# Nanobody design against an Actinomycetes DUF4440 domain-containing protein

Target sequence: MTTNLESDQAAVSAVPGQIVAAWAEQDGDAFARTFTPDGTMILPGVYRKGQDEIRTYMTAAFAGTLAHTRVTGAPIDLRFLTPDCALVITKGGVLAPGETEVPAERAIRATWVVVRRDDGWRLAAYQNSPVTEP

Starting nanobody, numbered sequentially along the chain: QVQLQESGGGLVQAGGSLRLSCAASGNSFSSYIMGWYRQAPGKEREFVASIWGETITLYADSVKGRFTISRDNAKNTVYLQMNSLKPEDTAVYYCAVILVDPRRPNSVTYYWGQGTQVTVSS

This is the structural model for those sequences.
């Protein structure tokens, strides 16, 4: 059996789930640990490389501009580029307190580059972009 | 905690079609993977199809082109449209919800329904 393509899909799907869970807990350490040691995060106006930079940025954001928010993302595409490298595309965004859906004007699409390592699948690169052009 | 109920099984002639449905209940409904597995007498349970979100599908080679998985997230229901059925498709079909605990990403948990019999006669 080659095997475990179904289980690899399940394991890959957990990576965005780890980010959602870390965000719900406002936990910059858990957020950063989802990335590979040299992973990159690109948000509008933000570039951070490595877990230390990502942790520092997200911990400050959770104490300020992202306090009490949640994040969501529905998967819209998954491709295995190699047995050890997957691309996930999501649509979603930041939920303000009390919101259950992201308003269309704040929706984002994101690419997640997810790689297999000895200790499981990890996020090598994350980047998002607004769904709507200004 | 997730409860699953399959329906739509039955007896059908080779070349025929069936549509299975699986309704999920409980407290785990968001972007989880749902799927279909089957078990023929004397064989191990095998993967048939899965869907993540509304559009990300995976199929076993033996059913590609004949079976289509879909889901309605508003109803927490997954469907399996089975066309061009063969006697080899005879099995109990199980619906599954597949969860990975974010804190234990190598630990996959399956929640299973009770199964529905599909019998394809020649």

All structures and changes in binding described here came from computational prediction, and none was measured experimentally.

## CDR1 and the CDR3 loop

In the first trial, Ile33→Lys in CDR1 made predicted affinity fall sharply. Ile33 had rested against Gln9 and Ala10 on the target's N-terminal helix, whereas the lysine variant could not be placed on the target with confidence. A long, charged side chain was probably hard to accommodate so close to the helix. The starting design remained the parent sequence, on which the next trial was built.

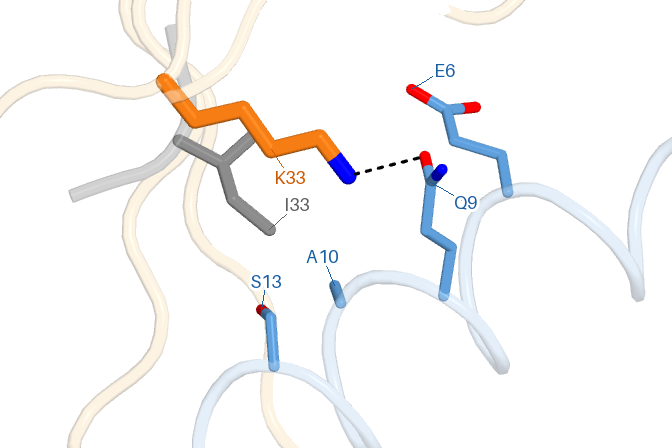
Ile33→Lys near target Glu6, Gln9, Ala10 and Ser13, with the old side chain in gray, the new one in orange and target residues in blue. These views use one predicted model apiece and draw its polar contacts as dashes; some don't hold up in repeat predictions, and the text doesn't count them.

Ser31→Asp, also in CDR1, left predicted affinity essentially unchanged and was not kept. Neither side chain made lasting contact with the target. A salt bridge appeared elsewhere, between binder Arg103 and target Glu25, but brought no evident gain.

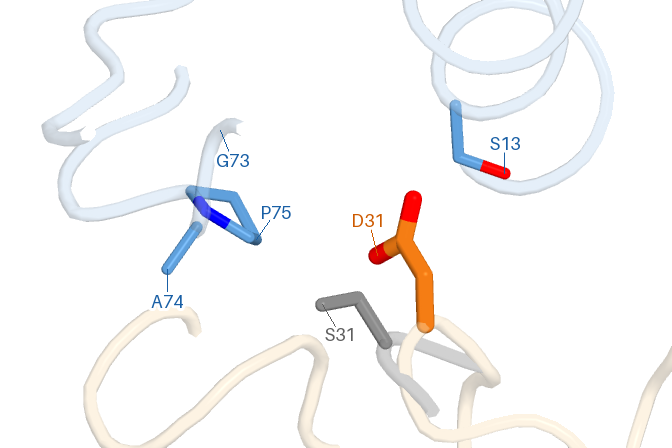
Ser31→Asp, shown with target Ser13, Gly73, Ala74 and Pro75.

In CDR3, Asn106→Ser was predicted to be harmless but no improvement, so the parent sequence stood. The asparagine had only grazed target Asp119 and Gly120, and the shorter serine made no consistent contact, suggesting that there had been little to lose.

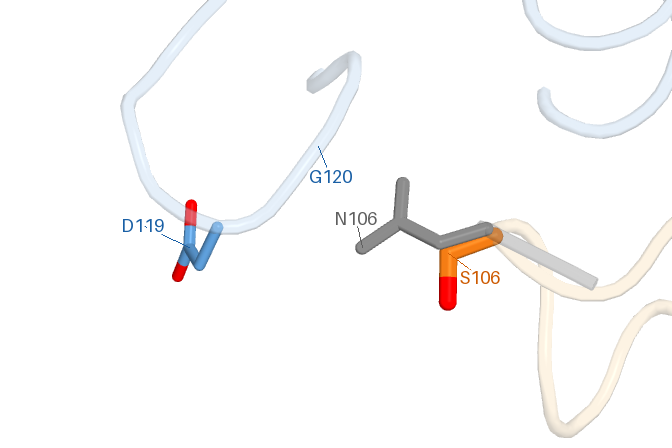
Asn106→Ser beside target Asp119 and Gly120.

## CDR2 and the strand around Ile76

Ile56→Asp ranked far lower than the parent sequence and was discarded. Binder Ile56 had lain along the target strand formed by Pro75, Ile76, Asp77 and Leu78; with aspartate, no reliable binding arrangement emerged. A carboxylate is costly to bury against a largely nonpolar surface, and this one may also have been repelled by Asp77.

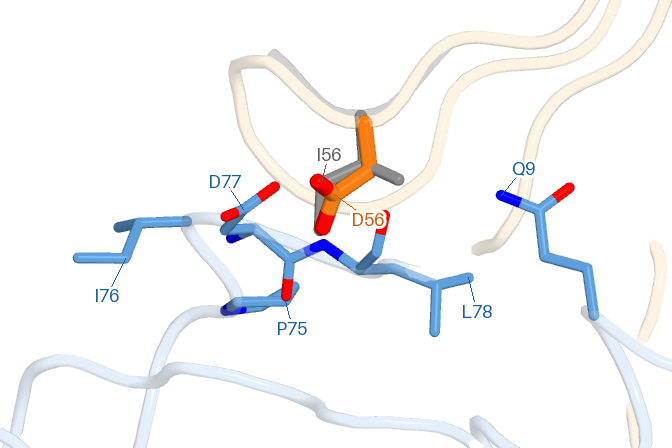
Ile56→Asp, with the variant laid onto the earlier design's pose, beside target Gln9 and Pro75 to Leu78.

Next door, Thr55→Leu had no appreciable effect on predicted affinity and was not adopted. Threonine had hydrogen-bonded to the backbone of target Ile76, while leucine packed against that same residue. The nonpolar contact appeared to be an even trade for the polar one.

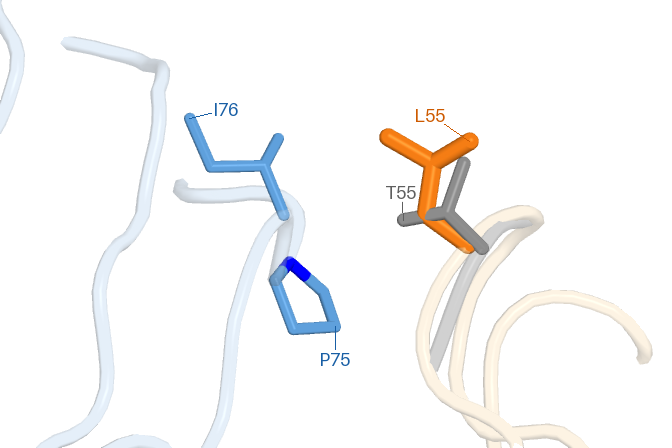
Thr55→Leu next to target Pro75 and Ile76.

Predicted affinity decreased when Leu58→Ser in CDR2 was combined with Pro102→Ala in CDR3, and both were dropped. Leu58 had packed against target Leu5 and Glu6, but serine merely brushed Leu5 and Gln9. Alanine at 102 kept the proline's contact with target Ala21 and lost the one with Gly17. The hydrogen bonds from binder Ser50 to target Gln9 and from binder Thr55 to the Ile76 backbone also disappeared. Smaller side chains may have loosened the fit at both ends of the helix, although neither mutation could be blamed individually.

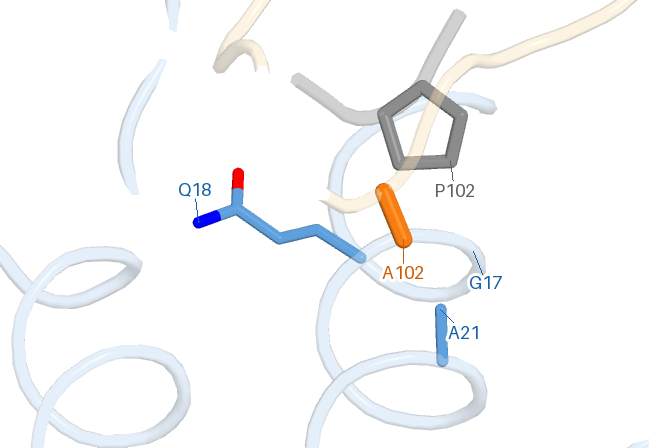
Pro102→Ala beside target Gly17, Gln18 and Ala21.

Thr55→Tyr ranked level with the parent sequence, which was retained. Like leucine, tyrosine replaced the backbone hydrogen bond with packing against target Ile76. The position evidently had room for a ring but gained nothing from the bulk.

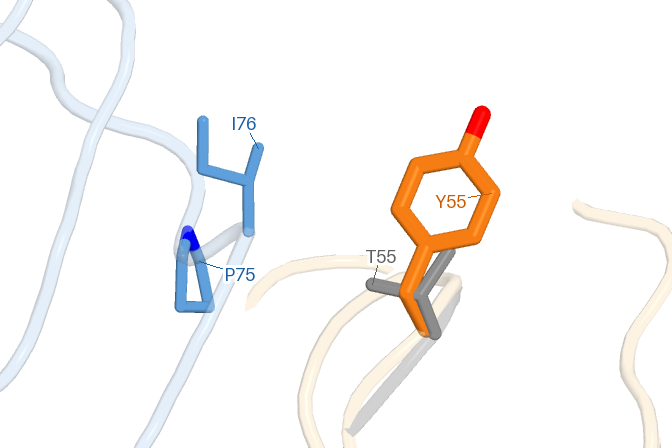
Thr55→Tyr next to target Pro75 and Ile76.

Together, Tyr32→Asn in CDR1 and Thr55→Val raised predicted affinity, and this variant became the parent sequence. Binder residue 32 had no stable target contact before or after. Valine packed against target Ile76 in place of the hydrogen bond, and binder Val100 lost its contact with target Ala10. Since leucine and tyrosine had made the same exchange without benefit, the contacts did not explain the gain. Valine's compact, branched shape or an indirect effect of Asn32 could have been responsible.

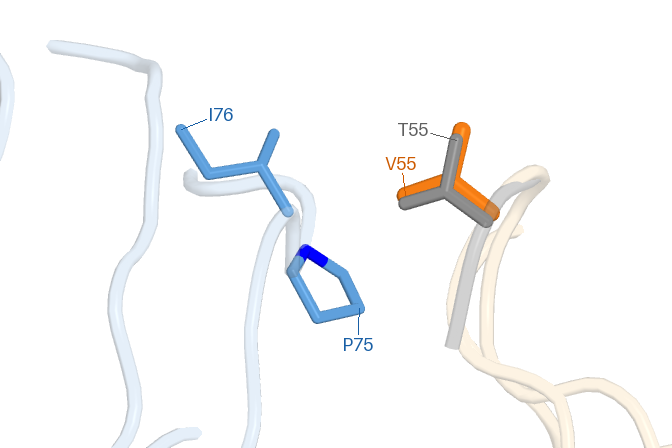
Thr55→Val next to target Pro75 and Ile76.

## The helix around Glu6 and Gln9

Ser50→Tyr in CDR2 was predicted to be strongly harmful and was rejected. Serine had hydrogen-bonded to target Gln9. Tyrosine did so too, and also packed against Glu6 and Gln9, while binder Leu58 gained contact with Gln9 and binder Ile33 lost it. The added contacts gave no obvious reason for the drop, but the large ring may have disturbed a snug fit around Gln9.

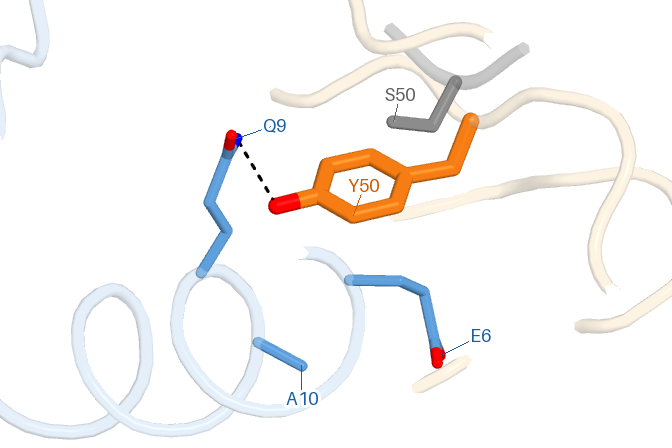
Ser50→Tyr among target Glu6, Gln9 and Ala10.

Leu58→Phe underperformed badly in silico and was set aside. Phenylalanine kept the leucine's contact with target Leu5, gave up Glu6, and reached Gln9, Leu78 and Phe80; binder Val100 also regained contact with target Ala10. Touching more hydrophobic residues was therefore not enough. The rigid ring may have fitted the space between helix and strand less well than leucine.

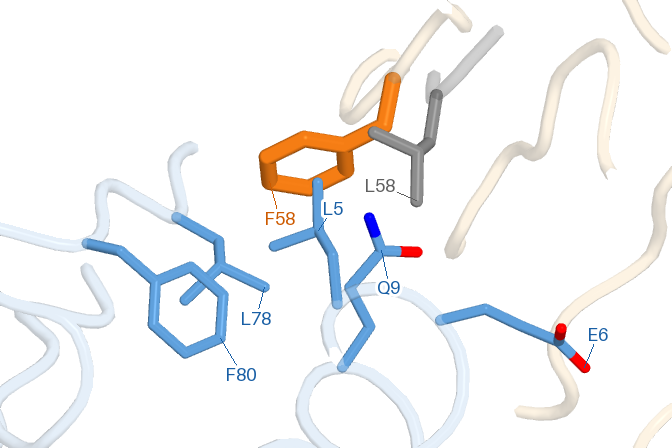
Leu58→Phe among target Leu5, Glu6, Gln9, Leu78 and Phe80.

The CDR3 pair Arg103→Leu and Tyr110→Ile ranked lower and was not carried forward. In the parent sequence, Arg103 had formed a salt bridge with target Glu25, and Tyr110 a hydrogen bond with target Glu6. Neither replacement held on to the target, and binder Tyr37 stopped packing against Glu6. Removing polar partners from these glutamates was a plausible cause, though the two losses could not be separated.

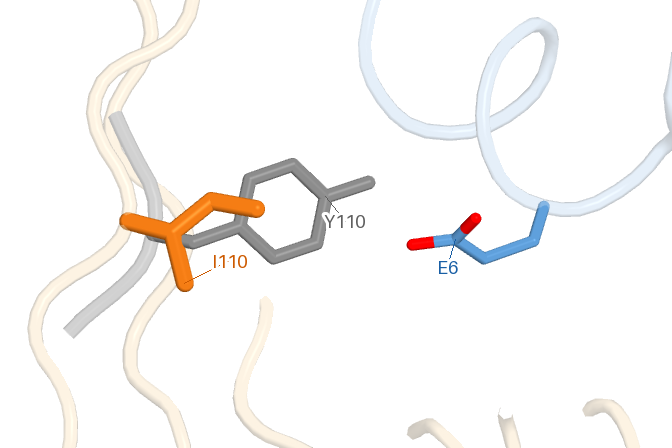
Tyr110→Ile, shown with target Glu6.

With Ile33→Lys and Pro102→Asn together, predicted affinity fell steeply, and the parent sequence stayed as it was. Ile33 had packed against target Gln9 and Ala10, and Pro102 against Gly17 and Ala21, but the variant yielded no trustworthy model of the complex. Lys33 alone had produced the same result, so little could be learned about Asn102.

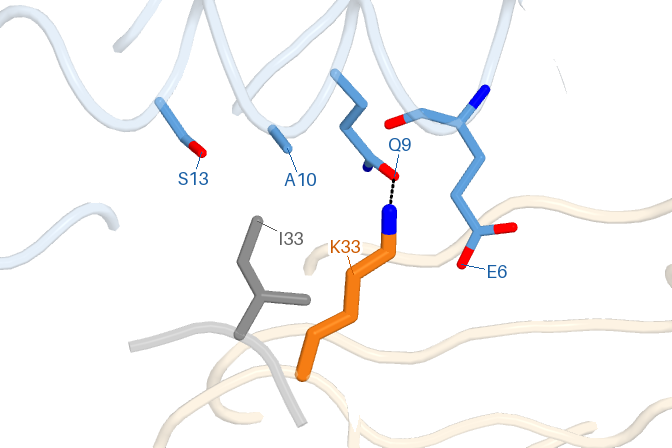
Ile33→Lys near target Glu6, Gln9, Ala10 and Ser13.

## CDR3 and the surface around Ala14 and Gln18

Val100→Gln outperformed the parent sequence in silico and replaced it. Valine had packed only against target Ala14. Glutamine kept that contact and both packed against and hydrogen-bonded to Ser13, while binder Asn106 gained packing against target Trp121. A longer side chain with an amide tip seemed to suit this part of the helix, where small residues left polar groups within reach.

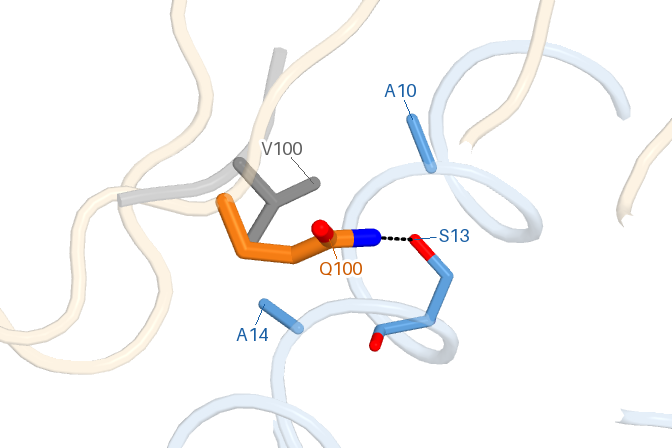
Val100→Gln beside target Ala10, Ser13 and Ala14.

Predicted affinity rose with Asn106→Leu plus Tyr110→Arg, and both entered the parent sequence. Binder Asn106 had by then been packing against target Gly120 and Trp121 and hydrogen-bonding to the Trp121 backbone. Leucine instead settled among Val15, Gln18, Thr34 and Arg122, whose methyl and methylene groups offered nonpolar surface. Arginine at 110 turned the hydrogen bond with target Glu6 into a salt bridge.

Elsewhere in the binder, Gln100 gained hydrogen bonds to the side chain and backbone of target Gln18, Val108 gained packing against Ala14, and Pro102 lost contact with Ala21. Both mutations made chemical sense, but their separate contributions were unknown.

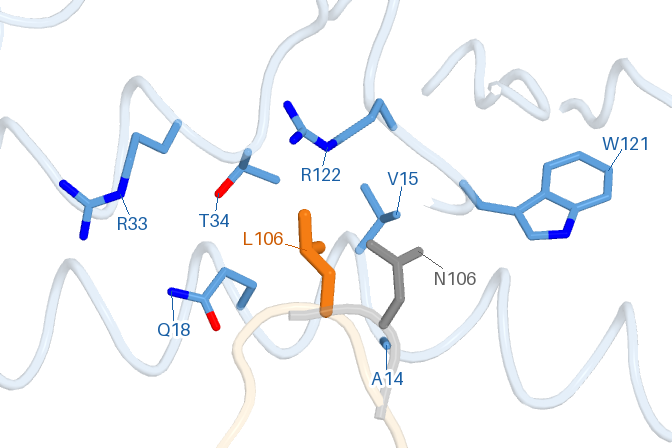
Asn106→Leu among target Ala14, Val15, Gln18, Arg33, Thr34, Trp121 and Arg122.

A trial of Pro105→Val with Leu106→Trp lowered predicted affinity, so neither was kept. Proline and valine at 105 both only skimmed target Gln18. Tryptophan retained the leucine's contacts with target Gln18, Thr34 and Arg122 but exchanged Val15 for Arg33, and binder Gln100 no longer packed against Gln18. The indole may have been too large to reach Val15, or the loss of proline may have made the loop less rigid.

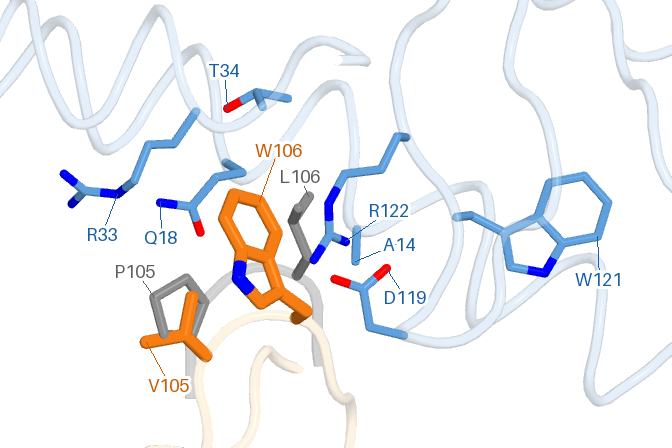
Pro105→Val and Leu106→Trp, shown with target Ala14, Gln18, Arg33, Thr34, Asp119, Trp121 and Arg122.

Ile33→Ser with Leu106→Val ranked about the same as the parent sequence and did not displace it. Ile33 had packed against target Gln9, Ala10 and Ser13, whereas serine made only a glancing contact with Ser13. Valine at 106 kept target Val15, Gln18 and Thr34, and swapped Arg122 for Ala14.

Other contacts shifted too. Binder Trp52, Leu58 and Pro102 gained packing against target Val12, Gln9 and Ala21, respectively. Binder Tyr37 and Ile56 lost packing against Glu6 and Ile76, and the Ser50 hydrogen bond to Gln9 disappeared. These changes may have offset one another. The tolerance of serine at 33 suggested that lysine's problem had been its charge or length, more than the loss of isoleucine.

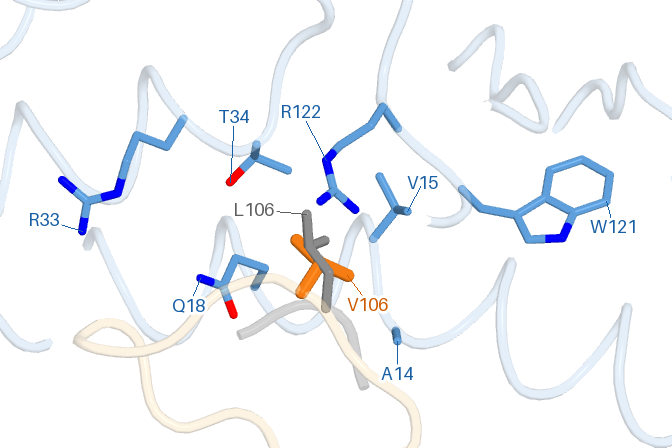
Leu106→Val among target Ala14, Val15, Gln18, Arg33, Thr34, Trp121 and Arg122.

## The resulting complex

The best design carried Tyr32→Asn, Thr55→Val, Val100→Gln, Asn106→Leu and Tyr110→Arg. It ranked far higher than the starting nanobody, and its interface was predicted with confidence.

Final sequence: QVQLQESGGGLVQAGGSLRLSCAASGNSFSSNIMGWYRQAPGKEREFVASIWGEVITLYADSVKGRFTISRDNAKNTVYLQMNSLKPEDTAVYYCAVILQDPRRPLSVTRYWGQGTQVTVSS

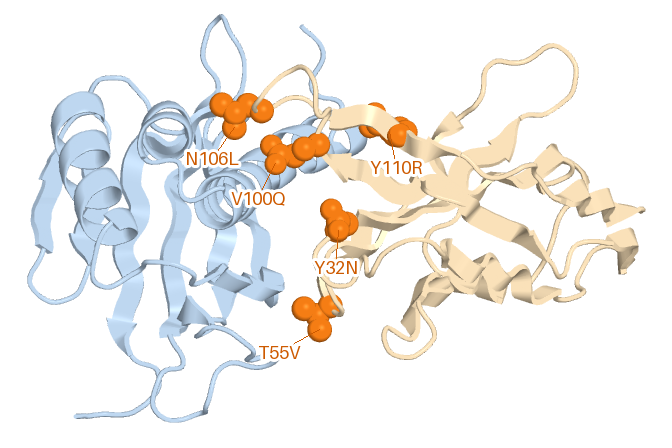
The whole final complex, with the target in pale blue, the binder in pale orange and side chains that differ from the start as orange spheres.

## What the target wants from a binder

The predictions favored nonpolar cover for the target strand from Pro75 to Leu78, supplied by binder Ile56 and Trp52, with Leu58 against Leu5 and Glu6 on the adjoining helix. Trp52 was never varied, so its importance was inferred from contacts alone. Position 55 tolerated several uncharged side chains, with valine in the best design.

Along the helix, the favored design gave polar groups matching partners: Tyr37 and Arg110 for target Glu6, a small Ser50 for Gln9, and Gln100 for Gln18 and the nearby backbone. Gln100 was the only gain traced to a single mutation. Binder Ile33, Ile98 and Val108 covered target Ala10, and a medium-sized aliphatic residue at 106 suited the patch around Val15 and Thr34.

The predictions argued most clearly against lysine at binder position 33, aspartate at 56, tyrosine at 50 and phenylalanine at 58. Paired mutations also cautioned against shrinking 58 and 102 together, making 103 and 110 both nonpolar, or combining valine at 105 with tryptophan at 106. Overall, they favored side chains matched to each site in size and polarity over those that simply touched more of the target.